# Designing a minibinder against the phosphocarrier protein NPr

The binder covers a largely hydrophobic patch on the bacterial phosphocarrier protein NPr. A short helix supplies isoleucine, leucine and methionine side chains, a neighboring helix adds alanines, and polar and charged residues line the rim.

Target sequence: MTKCTLKIVNEKGLHARASAKLVEVVEAFDAQAEVAKDGMSASGDSIMGLLMLAASKGTFIDVETSGPDAEALAEALTALVADKFGEGA

Starting design, a helical minibinder of 65 residues: MSRSRRIRKIRREFEEELKRIRETGDEELREKAIEAAEDLKEFFRDEDEDFYRFLEKFLEEARSI

Here is the predicted structure of the unmutated complex.
Amino acid sequence: MTKCTLKIVNEKGLHARASAKLVEVVEAFDAQAEVAKDGMSASGDSIMGLLMLAASKGTFIDVETSGPDAEALAEALTALVADKFGEGA
Amino acid sequence: MSRSRRIRKIRREFEEELKRIRETGDEELREKAIEAAEDLKEFFRDEDEDFYRFLEKFLEEARSI
Repeated sequence: MTKCTLKIVNEKGLHARASAKLVEVVEAFDAQAEVAKDGMSASGDSIMGLLMLAASKGTFIDVETSGPDAEALAEALTALVADKFGEGA
Repeated sequence: MSRSRRIRKIRREFEEELKRIRETGDEELREKAIEAAEDLKEFFRDEDEDFYRFLEKFLEEARSI
């Protein structure tokens, strides 16, 4: 089990495209992720759940990964968020 | 999970959310679901025609509640 807190730095935050990319990354690993913000949580494989968190630029999400690839997934999600979900802005 | 399975899972999530909106009358939930469907519709516009059509139907139904 691996825990980290990630700052949202892309302009649109955790909107539909960003959430879809997050789910895609989670599904590439033999691991699970839970993403939490402000007392709400969502599975990292649920695009609707992630969207309902409404994580905007400048806010933080808490990520907990588990399973055989938990550390690798946490590193991949950290990189994805830092790369602005590949959005350039 | 394959792209097809992921799309089917997202589709089921929208159907379940629509049911919850109808049962509760939660206006905030309805508006968030509409915004999510609009965002995904743009994202999938040229990727999956059947899923694009599903999102259009969802929007019609959610907006009419």

Binder helices 1 and 2 lie across target Ile47, Met48, Leu51 and Met52. Helix 1 also reaches target Glu27, Asp45 and Ser46, while helix 2 extends to target Ala16, Arg17 and Ala20. All structures are computed, and every shift in binding is a prediction rather than a measurement. Each candidate is made from, and compared with, the best design so far, called the parent.

## Glu13Asp/Lys32Asp

Glu13Asp/Lys32Asp is predicted to impair binding. In the parent, binder Glu13 hydrogen-bonds to target Ser46 and rests against Met48, while binder Lys32 lies on target Met52. The candidate cannot be placed reliably on NPr. Aspartate may be too short for either role, but the two effects cannot be separated. The starting design remains the parent.

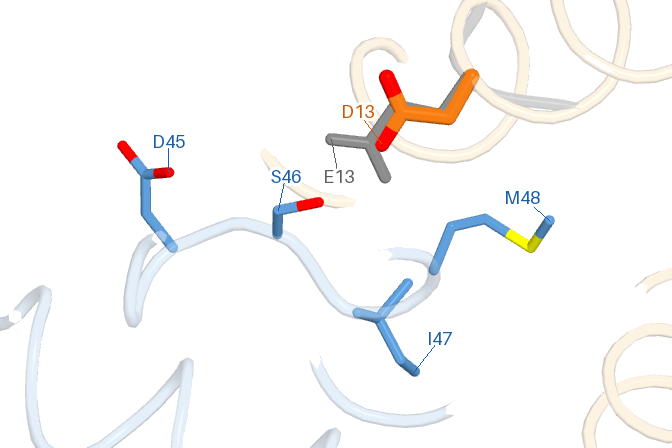
Glu13Asp overlaid on the parent's pose, with the old side chain gray, the new one orange, and target Asp45, Ser46, Ile47 and Met48 blue. Here and below, any dashes link polar atoms that lie close in one sampled model; the text goes by what most predictions agree on, which may be fewer bonds.

## Lys41Arg/Glu61Lys

With Lys41Arg/Glu61Lys the modelled interaction gets stronger, and both changes are carried forward. Neither position, in binder helices 2 and 3 respectively, touches the target consistently before or after. Elsewhere, binder Glu17 gains contact with target Met52, and binder Glu13 loses its packing against target Ser46. These shifts do not clearly explain the gain.

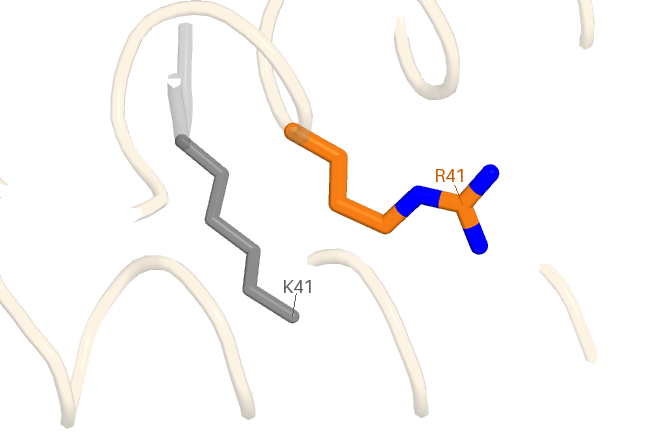
Lys41Arg, with no target residue near enough to draw.

## Asp39Glu

Asp39Glu outperforms the parent in silico and is kept. At this position in binder helix 2, both acids sit against target His15 and Ala16 and hydrogen-bond to the Ala16 backbone. The extra methylene may allow a more relaxed geometry, though the contacts themselves show no difference.

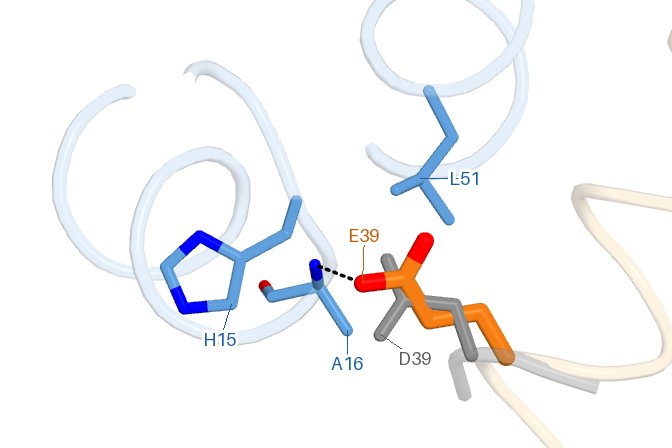
Asp39Glu beside target His15, Ala16 and Leu51.

## Lys32Arg

Lys32Arg is predicted to improve binding greatly, and this candidate becomes the parent. Arginine keeps the contacts that lysine makes from helix 2 with target Met40 and Met52, and adds hydrogen bonds to the target backbone at Met52 and Leu53. Its guanidinium group offers several donors, which probably suits the carbonyls left free at the end of the target helix.

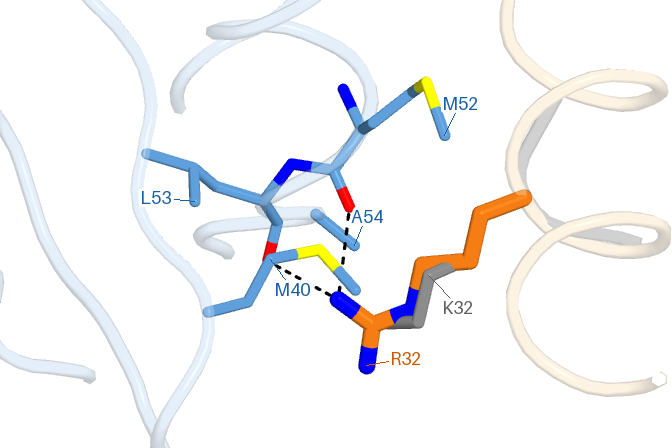
Lys32Arg with target Met40, Met52, Leu53 and Ala54.

## Glu39Ser/Phe43Glu

The modelled interaction gets much weaker with Glu39Ser/Phe43Glu, so the pair is dropped. Binder Ser39 keeps the hydrogen bond to the target Ala16 backbone but gives up packing against His15 and Ala16. One turn along helix 2, Glu43 touches target Ala16 and Arg17 as phenylalanine does, and adds a salt bridge to Arg17. Binder Leu40 gains contact with target Ala16, while binder Lys9 stops leaning on target Asp45. The new contacts evidently do not make up for what is lost.

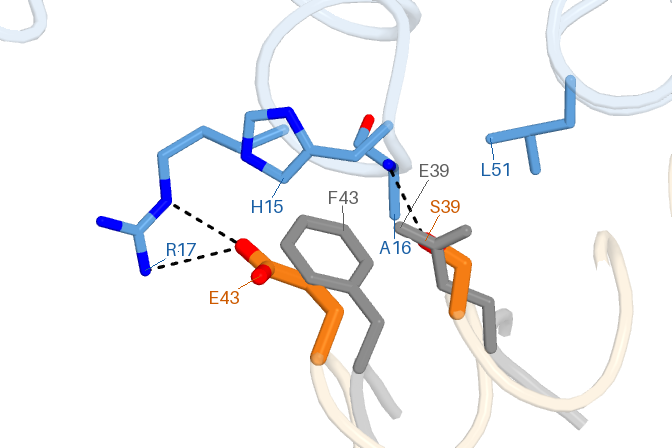
Glu39Ser/Phe43Glu with target His15, Ala16, Arg17 and Leu51.

## Glu39Ser

On its own, Glu39Ser underperforms in silico and is not kept. The hydrogen bond to target Ala16 again survives, while packing against His15 and Ala16 disappears, as does that of binder Lys9 against target Asp45. The smaller side chain probably covers too little surface in this parent.

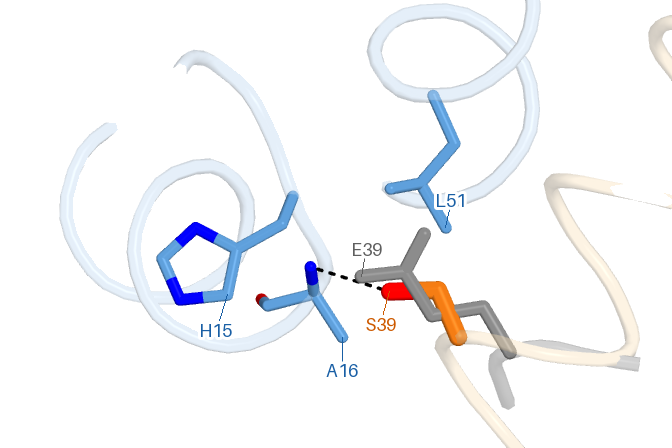
Glu39Ser near target His15, Ala16 and Leu51.

## Phe43Glu

Phe43Glu alone is predicted to impair binding severely, and the parent stands. The glutamate forms a salt bridge with target Arg17, but the ring's packing against Ala16 and Arg17 is gone. An exposed ion pair competes with water and may be a poor exchange for nonpolar contact in this design.

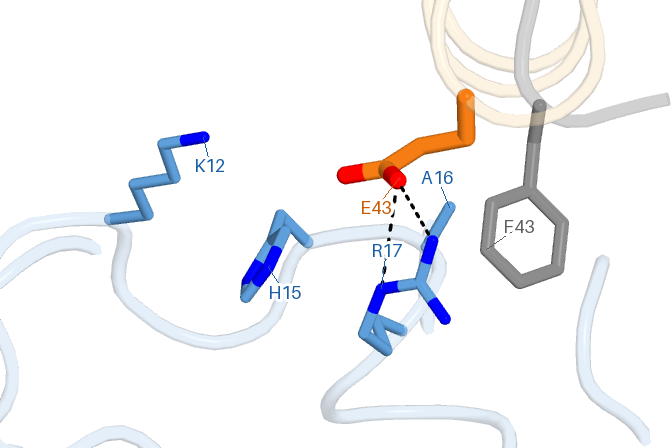
Phe43Glu with target Lys12, His15, Ala16 and Arg17.

## Ala36Gly

Ala36Gly underperforms by a wide margin in silico and is discarded. The parent's alanine, in helix 2, meets target Leu51, whereas the glycine candidate has no dependable binding pose. Glycine removes a methyl group from the interface and tends to destabilize helices, and either effect could be responsible.

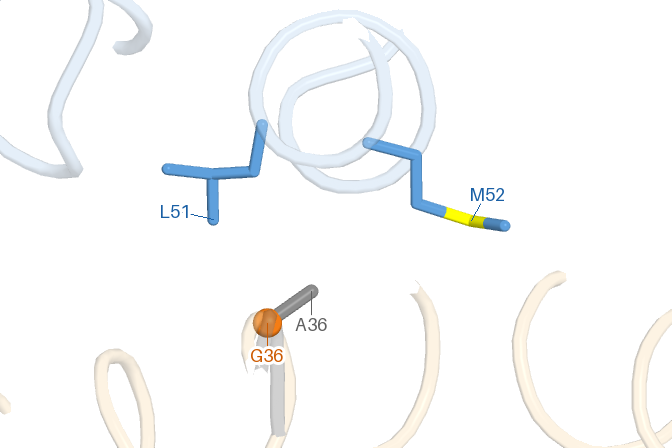
Ala36Gly overlaid on the parent's pose, beside target Leu51 and Met52.

## Phe14Met/Glu39Ser

Phe14Met/Glu39Ser strengthens the modelled interaction, and both changes pass into the parent. Met14 in binder helix 1 lies against target Met48, as phenylalanine does. Binder Ser39 touches target Ala16 and bonds to its backbone, but does not reach His15. Binder Ala36 gains contact with target Met48, and binder Lys9 loses its packing against target Asp45. Binder Arg32 now meets target Ala54 and approaches the like-charged Lys37, giving up Met40 and the hydrogen bond to Leu53.

Since Glu39Ser alone is unfavorable, the gain points to Phe14Met. Flexible methionine may let the helices settle more closely around target Met48.

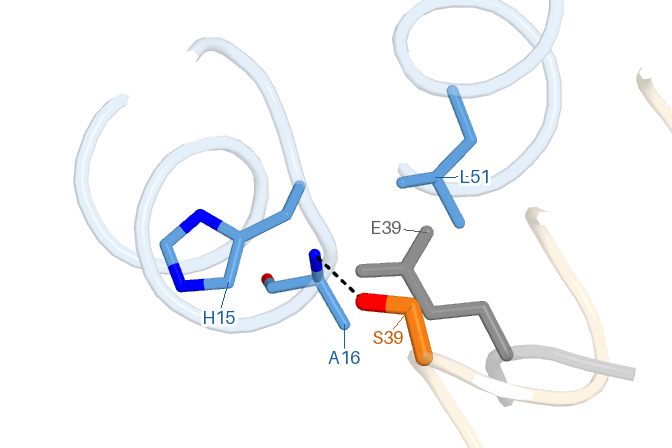
Glu39Ser with target His15, Ala16 and Leu51.

## Phe43Glu alongside Met14 and Ser39

In the new parent, Phe43Glu leaves predicted binding about the same and is not adopted. Glutamate keeps contact with target Ala16 and Arg17, loses Ala20, and forms a salt bridge to Arg17. This candidate differs from the earlier Glu39Ser/Phe43Glu candidate only by binder Met14, which suggests that methionine makes the interface less dependent on the ring at 43.

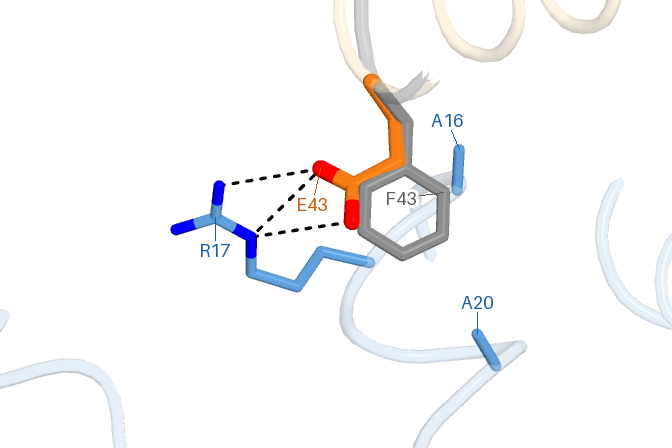
Phe43Glu facing target Ala16, Arg17 and Ala20.

## Ala33Lys/Ser39Gln

A large loss of binding is predicted for Ala33Lys/Ser39Gln, and neither change is kept. Lys33 in binder helix 2 touches target Met52, as alanine does. Binder Gln39 retains the backbone hydrogen bond to target Ala16 but shifts its packing from Ala16 to His15. Over on helix 1, binder Glu13 and Glu17 both lose target Met48, and Glu17 also loses Met52. Added bulk may push that helix away, although neither change is tested alone.

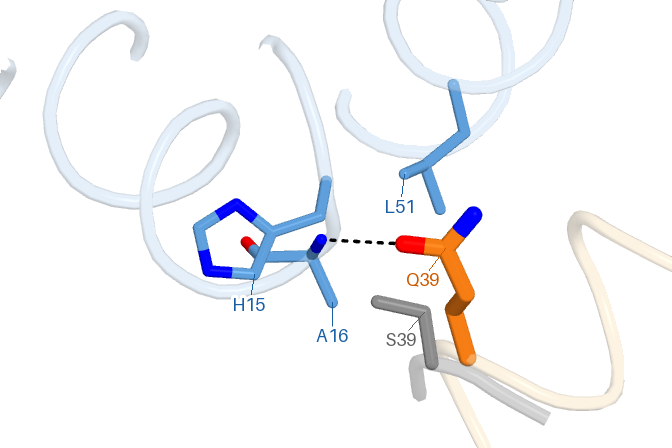
Ser39Gln beside target His15, Ala16 and Leu51.

## Glu16Asp

Glu16Asp performs on a par with the parent in silico, so the parent stays. Neither acid at this position in binder helix 1 makes lasting contact with NPr, and the charge is conserved, which fits the lack of effect.

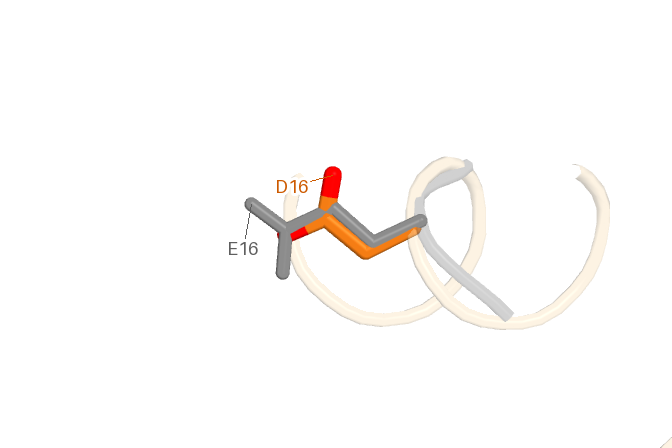
Glu16Asp, with no target residue close enough to show.

## Lys9Asn/Phe43Met

The modelled interaction is essentially unchanged by Lys9Asn/Phe43Met, which is not carried forward. Asn9 in binder helix 1 loses lysine's salt bridge and backbone hydrogen bond to target Asp45. Binder Met43 covers target Ala16, Arg17 and Ala20, just as phenylalanine does. Either the Asp45 contacts contribute little, or methionine offsets their loss.

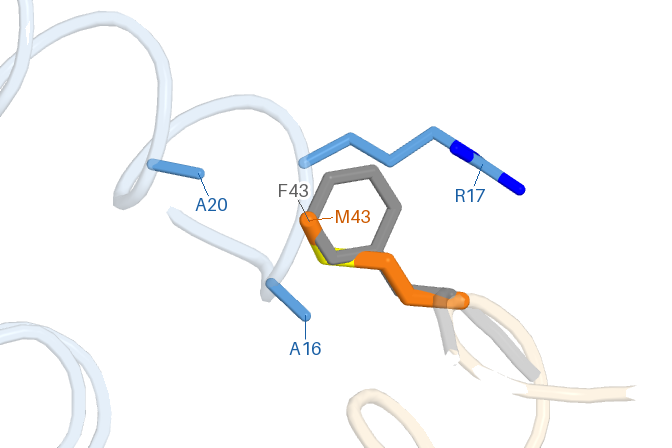
Phe43Met with target Ala16, Arg17 and Ala20.

## Phe43Arg

Phe43Arg makes no clear difference to predicted binding, and phenylalanine stays. The arginine lies against target Ala16 and Arg17 but misses Ala20. Its aliphatic stem may stand in for the ring while its charged tip avoids that of target Arg17.

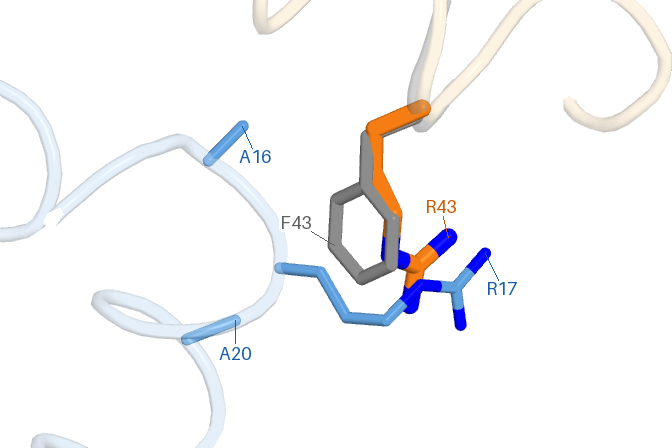
Phe43Arg near target Ala16, Arg17 and Ala20.

## Phe43His/Glu56Val

In silico, Phe43His/Glu56Val roughly matches the parent and does not replace it. Binder His43 retains contact with target Ala16 and Arg17 and loses Ala20, again suggesting that the Ala20 contact is dispensable. Position 56 in binder helix 3 has no persistent target contact with either side chain.

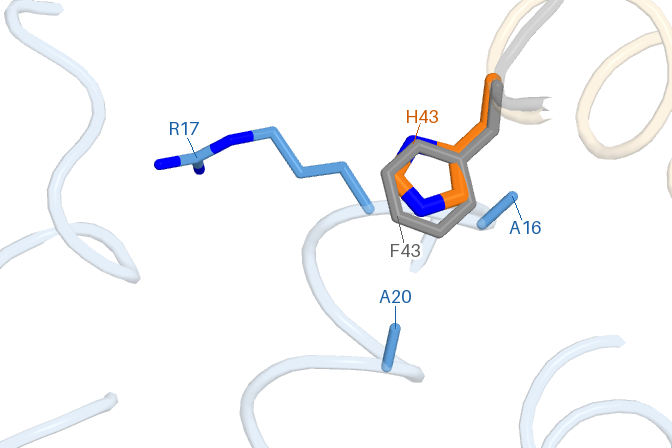
Phe43His beside target Ala16, Arg17 and Ala20.

## Glu13Gly/Ala33Gly

Glu13Gly/Ala33Gly weakens the modelled interaction and is dropped. Binder Gly13 loses the hydrogen bond to target Ser46 and only grazes Met48, while binder Gly33 keeps just a trace of alanine's contact with target Met52. Lost contact and more flexible helices are both plausible causes, and the share of each change is unknown.

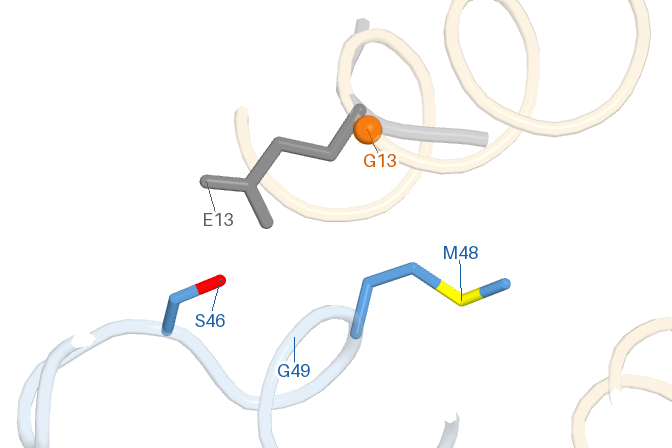
Glu13Gly with target Ser46, Met48 and Gly49.

## Ile10Phe/Arg32Glu

Ile10Phe/Arg32Glu is predicted to impair binding sharply, leaving the parent in place. There, binder Ile10 rests on target Ile47, and binder Arg32 touches target Met52 and Ala54 while bonding to the Met52 backbone. No trustworthy pose emerges for the candidate. Glutamate cannot donate that hydrogen bond, even if its charge might suit target Lys37, and phenylalanine may crowd target Ile47. Either could account for the loss.

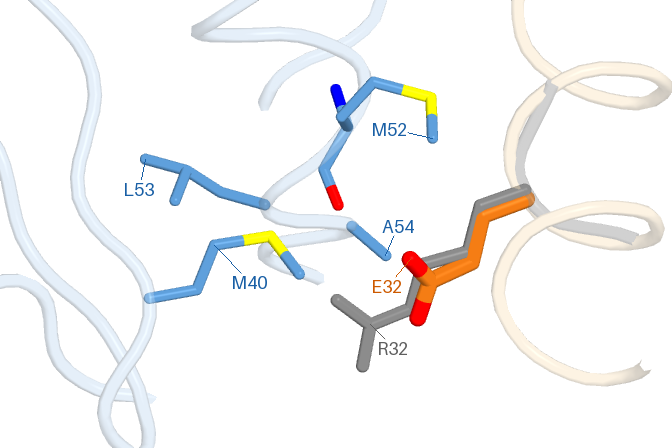
Arg32Glu overlaid on the parent's pose, with target Met40, Met52, Leu53 and Ala54.

## The best design

Final sequence: MSRSRRIRKIRREMEEELKRIRETGDEELRERAIEAAESLREFFRDEDEDFYRFLEKFLEKARSI

This design carries Phe14Met/Lys32Arg/Asp39Ser/Lys41Arg/Glu61Lys relative to the start. It far outperforms the starting design in silico, and its interface is predicted with confidence.

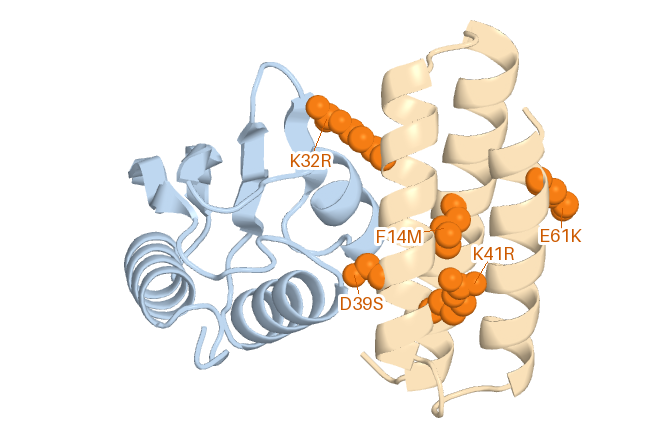
The final complex, with NPr pale blue, the binder pale orange, and side chains that differ from the start as orange spheres.

## What NPr wants from a binder

The predictions favor close coverage of target Ile47, Met48, Leu51 and Met52. Binder Ile10, Met14, Leu29, Ala33, Ala36 and Leu40 supply the nonpolar surface, helped by Glu13 and Glu17. Methionine is preferred to phenylalanine at 14, at least alongside Ser39. The clearest single gain comes from arginine at binder position 32, which combines packing with hydrogen bonding to the target backbone.

At the rim, the best model pairs binder Arg6 with target Glu27, binder Glu13 with target Ser46, and binder Lys9 with target Asp45, though the last pair may be expendable. Every side chain tried at binder position 39 hydrogen-bonds to the target Ala16 backbone, with glutamate favored over aspartate and serine in direct comparisons. Binder position 43 prefers phenylalanine to glutamate while Phe14 is present, but accepts varied side chains in the Met14/Ser39 design.

The predictions argue against glycine at binder position 36. From paired changes only, they also disfavor shortening Glu13, placing an acid at 32, enlarging Ile10, replacing Ala33 with glycine or lysine, and putting glutamine at 39. They give no support to trading nonpolar packing for an exposed salt bridge.